The starting design is a nanobody against a STAS domain-containing protein from Cellulomonas. Structures and outcomes here are all computed, and every verdict on binding comes from a predicted interface, with nothing measured.

Target: MTSLSAGDGAGLIRADHAAPHRLVMSGEVDLAVVSTLRRELGVDDDPVRLAQALDGVDEVDMTEVTFADSSALGVIGALVLARQRAGVAPLRVVGAGMPVRSVLEISGMAAFLDLR

Starting binder: QVQLQESGGGSVQPGGSLTLSCAASGYTNGILVMGWFRQAPGKENEGVAAILVDFGATTYADSVKGRFTISRDNAKDTVYLRMNSLKPEDTAIYYCASSFVNTVTGEYSKYWGQGTQVTVSS

Modelled complex:
């Protein structure tokens, strides 16, 4: 049985050291992955504090994402807020494939994004 | 069952104002996005404005920026669309839409109101 979690399903959110304005998500991005991110940023569940901690990010690469739940969308929402507070162009989301793109459309999040 | 109740539609002269409201009820999960779409005669449905509920971020169609304002009453799960400087081109049926997430299953659902007519004519 091949599952989406086996070998390439481990979730991750990371900053690219060469391009710190860019976040890369991969695998199954769920509550555990997002909780790790919040812990690394030193923030609690407050959406405003998460938005402040992610200020400066202008792109999320979701090319390798196989699953994204409401926790993952919460990170995207924080980035949207951060960019609106800064008065800059909408967040770019690149590489979202069919399952993830469908989630962004159905959730309504796509209306706040520059989807590529 | 989730229900969206729209109100505030009607007829107004060009340059006039209207405020639409949309109240959400019957949900068991949080609201993620609420917004407004419209469909004019002979045209496809277009997004007008939306608010990202937990974060307060808003977005607008270019055709309404500066004239329309979306806002939310957090205590009542009600979203408003204040429409100023109305033009004949704004004539349409306006639909409230809301998305919900089931926090146990992670499943998303989108719900629509029945629509309210806005008519802008002399």
């Amino acid at each position: 049985m091949t599952s989406l979690s086996a070998g390439d399903g481990a979730g991750l959110i990371r900053a690219d050291h060469a391009a710190p304005h860019r976040l890369v998500m991969s695998g199954e991005v769920d509550l555990a992955v997002v909780s790790t991110l919040r812990r690394e940023l030193g923030v609690d569940d407050d959406p405003v504090r998460l938005a402040q901690a992610l200020d400066g990010v202008d792109e999320v690469d979701m090319t390798e994402v196989t699953f994204a739940d409401s926790s993952a969308l919460g990170v995207i929402g924080a980035l949207v807020l951060a960019r609106q507070r800064a008065g800059v162009a909408p967040l770019r989301v690149v590489g979202a494939g069919m399952p993830v793109r469908s989630v962004l459309e159905i959730s309504g999040m796509a209306a706040f994004l520059d989807l590529r | 069952q989730v229900q969206l109740q729209e109100s505030g539609g009607g007829s107004v002269q060009p340059g006039g104002s209207l405020t639409l409201s949309c109240a959400a009820s019957g949900y068991t999960n949080g609201i993620l996005v609420m917004g407004w779409f419209r469909q004019a005669p002979g045209k496809e449905n277009e997004g007008v404005a939306a608010i990202l509920v937990d974060f307060g971020a808003t977005t607008y169609a270019d055709s309404v920026k500066g004239r329309f304002t979306i806002s939310r009453d957090n205590a009542k799960d009600t979203v408003y669309l204040r429409m100023n400087s109305l033009k004949p081109e704004d004539t349409a049926i306006y639909y409230c839409a809301s998305s919900f997430v089931n926090t146990v299953t992670g499943e998303y659902s989108k719900y629509w109101g029945q629509g309210t007519q806005v008519t802008v004519s002399s």

Numbering runs sequentially along each chain, not by an antibody scheme. The binder sits on a mostly helical, largely nonpolar surface. In CDR2, L52 lies against target G77, V80, M109 and F112, while F55 covers target P47, G74, G77, A78 and L81. Binder V33, A50 and T59 also surround target F112, and the backbone of binder T58 hydrogen-bonds to target Q84. Binder L32 in CDR1 and S99 and Y108 in CDR3 converge on target S107.

Each mutant is built on and compared with the reference, the best design so far. All edits are in the binder.

## Mutant 1: Y108F/K110L

The binder carrying Y108F/K110L is predicted to underperform the reference. In CDR3, Y108 hydrogen-bonds to the backbone of target S70 and rests on L73, V103 and S107, while K110 only grazes target E105 and I106. The mutant has no reliable pose, and the loss cannot be assigned to either edit.

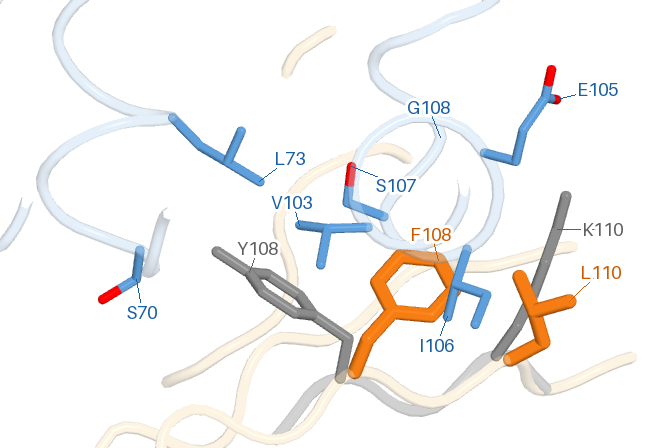
Y108F/K110L laid onto the reference pose near target S70, L73, V103 and I106, with old side chains gray, new ones orange and target residues blue. Each close-up shows one of several predicted models, with close polar atoms joined by dashes; the description keeps to bonds found in a majority of the models.

## Mutant 2: L52F/S109R

The predicted consequence of L52F/S109R is a large loss. L52 sits among target G77, V80, M109 and F112, whereas binder S109 has no lasting contact. The model finds no convincing placement. A ring may crowd the leucine's site, though the arginine could also contribute.

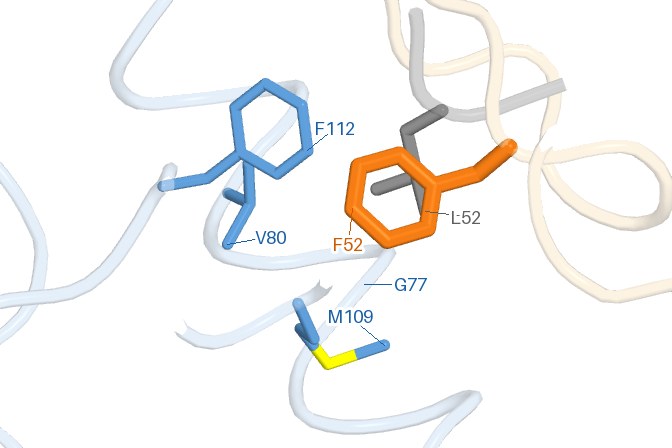
L52F with target G77, V80, M109 and F112.

## Mutant 3: A50L

A50L is a predicted loser by a wide margin. The alanine's methyl group touches target F112, and with leucine the complex is no longer modelled with confidence. There is probably little spare room beside that ring.

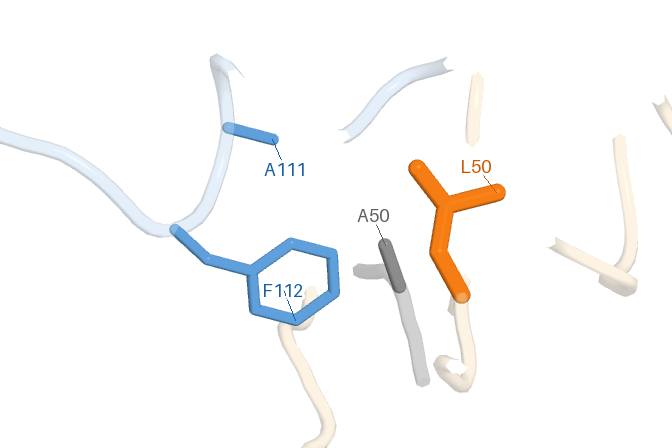
A50L with target A111 and F112.

## Mutant 4: D54G

With D54G, predicted binding falls below the reference. D54 only brushes target P47, so its contacts do not explain the loss or the mutant's uncertain pose. Aspartate may help shape the CDR2 loop that presents L52 and F55.

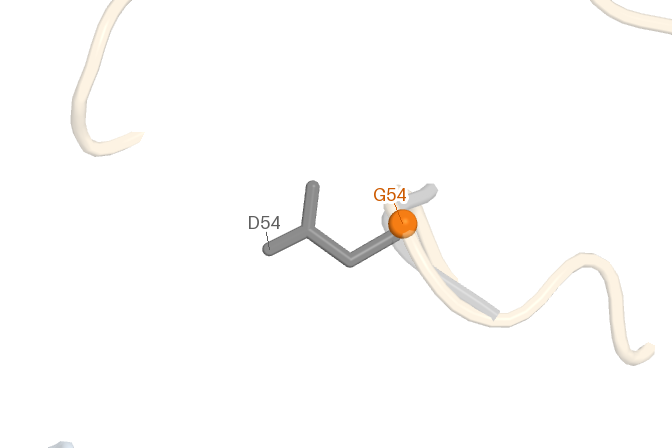
D54G, with no target residue close enough to draw.

## Mutant 5: A57D

For A57D, the computed result is a steep loss. A57 in CDR2 lies against target Q84, and the mutant yields no dependable pose. A charged carboxylate may be costly to bury so near target V80 and L81.

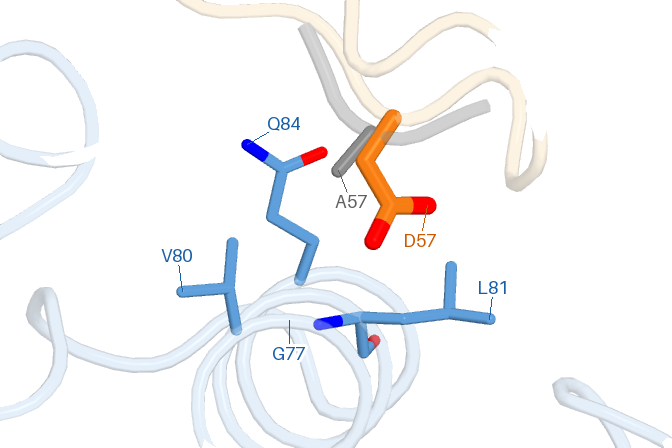
A57D laid onto the reference pose beside target G77, V80, L81 and Q84.

## Mutant 6: L32I/T59R

L32I/T59R is a predicted winner and becomes the reference. Isoleucine keeps the leucine's contact with target S107. Where T59 rests on target A111 and F112, arginine hydrogen-bonds to the A111 backbone and still touches F112. This mutant alone cannot show which edit helps.

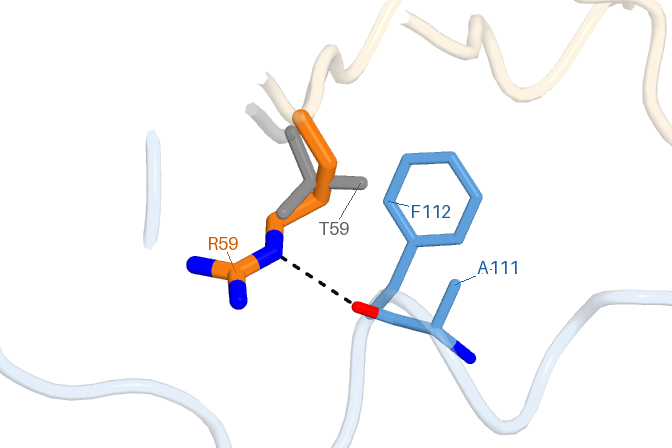
T59R with target A111 and F112.

## Mutant 7: S99R

The S99R binder is expected to bind less well than the reference. S99 hydrogen-bonds to the backbone of target S107. Arginine bonds to the backbones of E105 and I106 instead and lies across S107 and G108. Its wider reach may not repay the cost of confining a long, charged side chain.

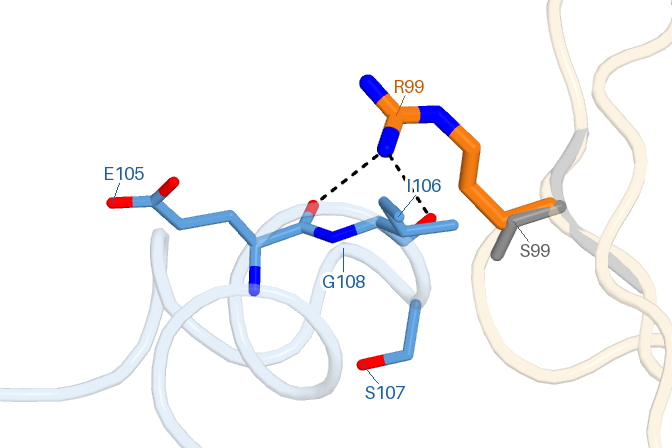
S99R with target E105, I106, S107 and G108.

## Mutant 8: V33Q

V33Q brings a loss in predicted binding. Valine touches target F112 and the loop residue G108, but glutamine keeps only G108, and binder L52 also loses target G77. A longer polar side chain seems to suit this nonpolar cluster poorly.

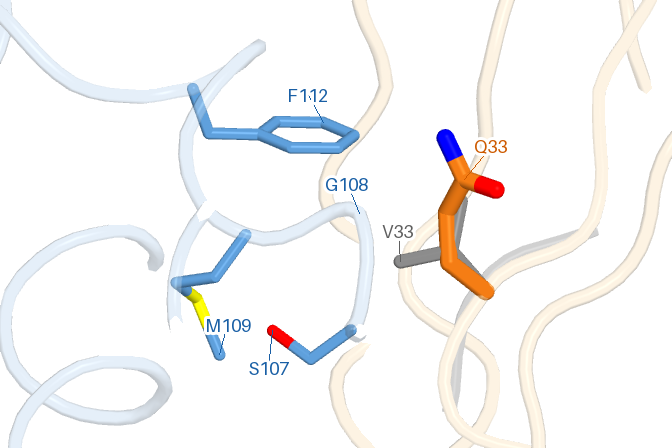
V33Q with target S107, G108, M109 and F112.

## Mutant 9: R59T

R59T counts as a predicted winner and is carried forward. The hydrogen bond to target A111 goes, and threonine again nestles against A111 and F112, apparently the better fit. The new reference differs from the start only by L32I, which credits the earlier gain to isoleucine, although its unchanged contact does not say why.

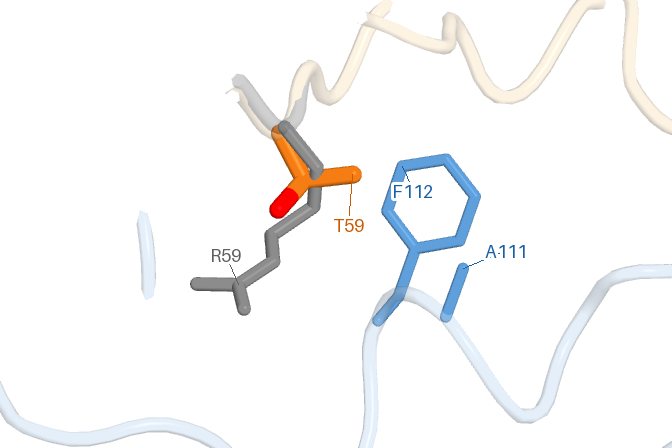
R59T with target A111 and F112.

## Mutant 10: V33T

Carrying V33T, the binder roughly matches the reference in predicted binding, so valine stays. Threonine keeps target G108, loses F112 and hydrogen-bonds to the S107 backbone, while binder S99 shifts its bond from target S107 to I106. The new polar contact plausibly offsets the lost packing.

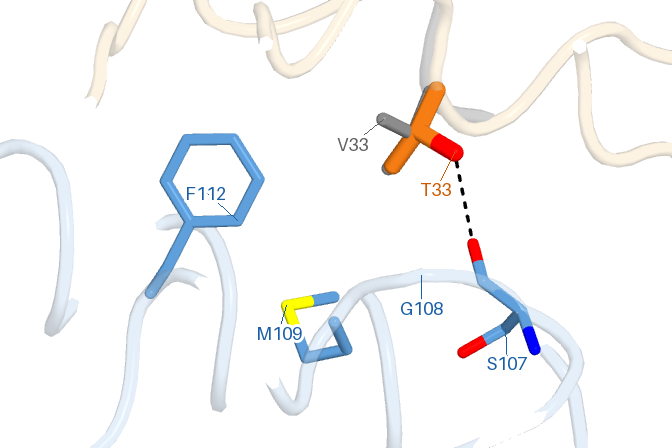
V33T with target S107, G108, M109 and F112.

## Mutant 11: L52V/F55Y

The modelled effect of L52V/F55Y is a large loss. Valine still reaches target M109 and F112 but no longer G77 or V80. Tyrosine keeps the phenylalanine's contacts and adds a hydrogen bond to the backbone of target G74, while binder I32 loses target S107. The shortened side chain at 52 is a likely cause, but neither edit is tested alone.

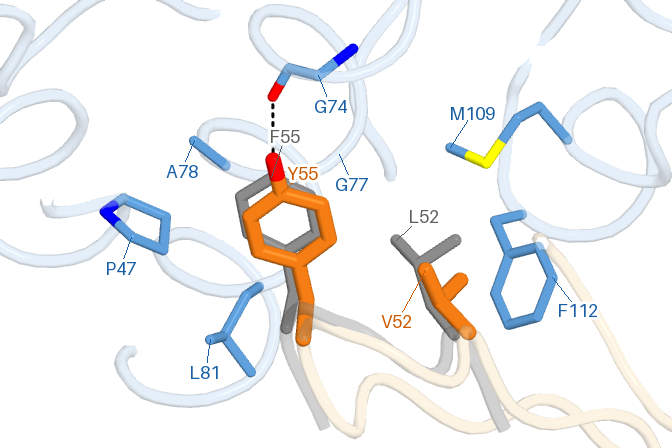
L52V/F55Y with target P47, G74, G77, A78, L81, M109 and F112.

## Mutant 12: I32L/A50P

I32L/A50P is a heavy loser in the prediction. Leucine at 32 touches target L73 in place of S107. Proline keeps the alanine's contact with target F112, but binder V33 loses that ring. Reverting 32 undoes a favorable edit, and proline, lacking a backbone NH, may also disturb the strand at the base of CDR2.

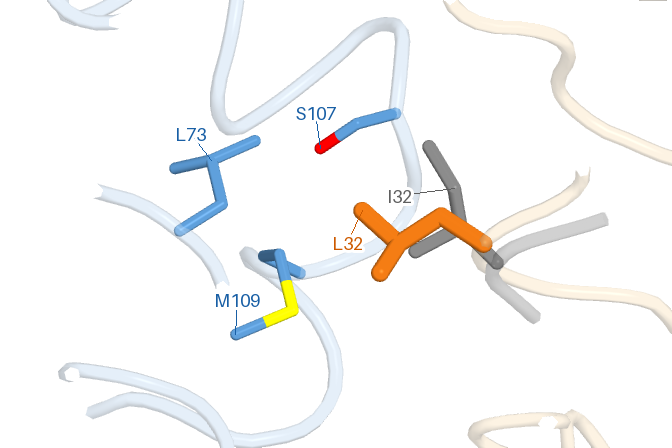
I32L with target L73, S107 and M109.

## Mutant 13: D54V

With D54V, expected binding drops far below the reference. The faint touch on target P47 disappears, and binder I32 loses target S107. As with glycine, so little direct contact is at stake that an effect on loop shape seems more likely.

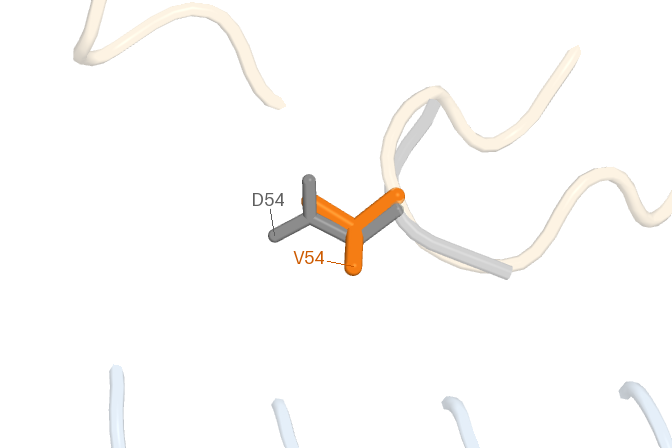
D54V, with no target residue near enough to appear.

## Mutant 14: Y108F

Y108F yields a predicted gain and joins the reference. In the design it is made from, Y108 rests on target L73, V103, I106 and S107 without the starting hydrogen bond to S70. Phenylalanine keeps these contacts and also reaches target D69. Shedding an unpaired hydroxyl probably suits this nonpolar patch. Suspicion for mutant 1 shifts toward K110L, though that mutant also had leucine at 32.

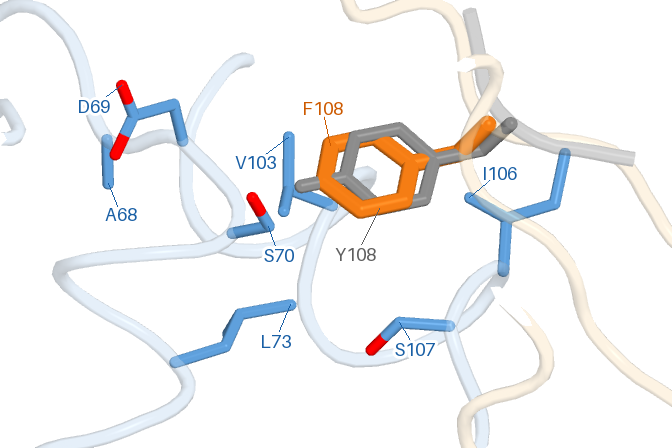
Y108F with target D69, S70, L73, V103, I106 and S107.

## Mutant 15: S99N

S99N is a predicted winner and is kept. Asparagine hydrogen-bonds to the backbone of target I106, where serine uses S107, and its packing extends from S107 to G108. Binder A57 loses a contact it has picked up with target F112. Arginine also reaches I106 and G108, so the advantage may lie in doing so with a compact, neutral side chain.

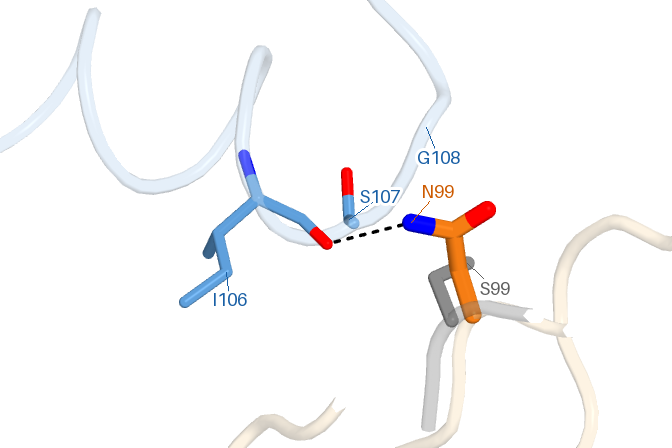
S99N with target I106, S107 and G108.

## Mutant 16: I32A

The binder with I32A is predicted to trail the reference. Alanine loses target S107 and holds no other stable contact. Binder I31 and V101 now touch target L73 in place of binder F108, and binder A57 replaces A50 on target F112. Isoleucine's bulk seems to help keep the surrounding loops seated.

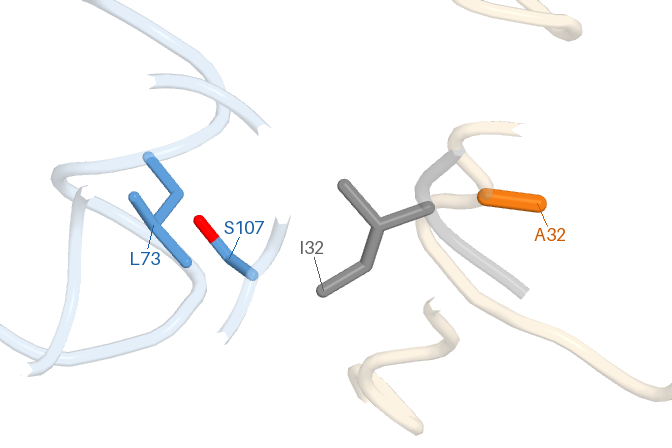
I32A with target L73 and S107.

## Mutant 17: L52I/D54L

For L52I/D54L, the prediction is a large loss. The edits change the branching of the side chain lying against target G77, V80, M109 and F112 and remove the aspartate near P47. No trustworthy pose results. Earlier replacements of D54 lose on their own, so isoleucine cannot be judged separately.

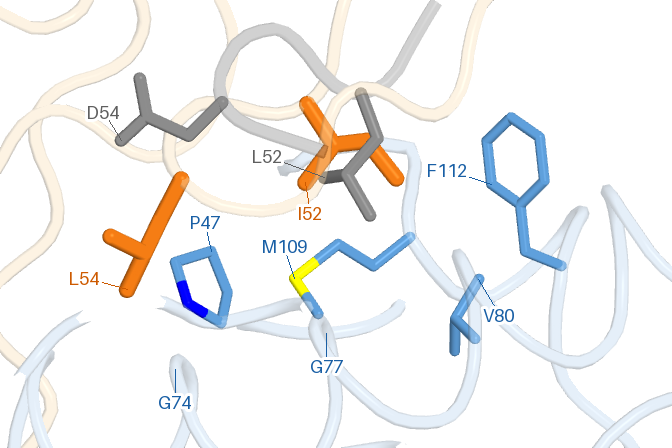
L52I/D54L with target P47, G74, G77, V80, M109 and F112.

## Mutant 18: N99T/F108I

N99T/F108I comes out a predicted loser by a long way. Threonine moves the backbone hydrogen bond from target I106 back to S107 and gives up G108. Isoleucine keeps target I106 and S107 but misses L73 and V103, which the ring covers. Both edits shrink the CDR3 footprint, and either could drive the loss.

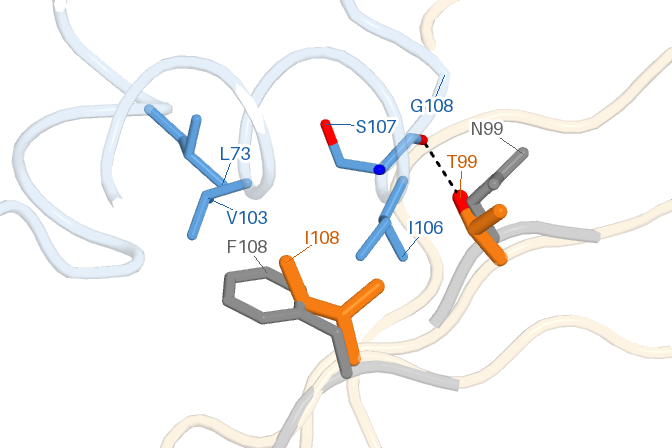
N99T/F108I with target L73, V103, I106, S107 and G108.

## The best design and what the target favors

The best design is mutant 15, which differs from the start by L32I/S99N/Y108F. Its predicted binding is far better than the start's, and its interface is modelled with confidence.

Final binder: QVQLQESGGGSVQPGGSLTLSCAASGYTNGIIVMGWFRQAPGKENEGVAAILVDFGATTYADSVKGRFTISRDNAKDTVYLRMNSLKPEDTAIYYCASNFVNTVTGEFSKYWGQGTQVTVSS

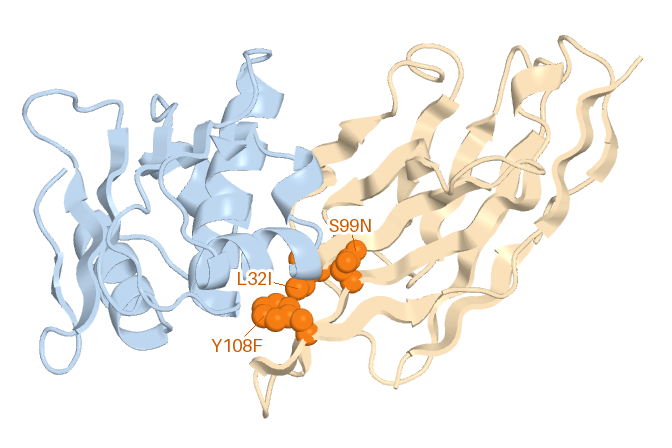
The whole final complex, with the target pale blue, the binder pale orange and side chains that differ from the start as orange spheres.

The predictions favor a closely fitted, mostly nonpolar face. In CDR2, binder L52 and F55 cover the helical surface around target G77, and the T58 backbone bonds to target Q84. Target F112 is best flanked by compact side chains: alanine at 50, threonine at 59, and valine or threonine at 33. Around target S107, the preference is for isoleucine at 32, a neutral amide at 99 bonding to the I106 backbone, and phenylalanine at 108 spanning target L73, V103 and I106.

The predictions disfavor extra bulk at 50, aspartate at 57, glutamine at 33, alanine at 32, and arginine at 59 or 99. They also favor keeping D54 despite its minimal contact, and L52, though that position is only ever changed alongside another. An added hydrogen bond is no guarantee of a predicted gain here, where fit appears to matter more.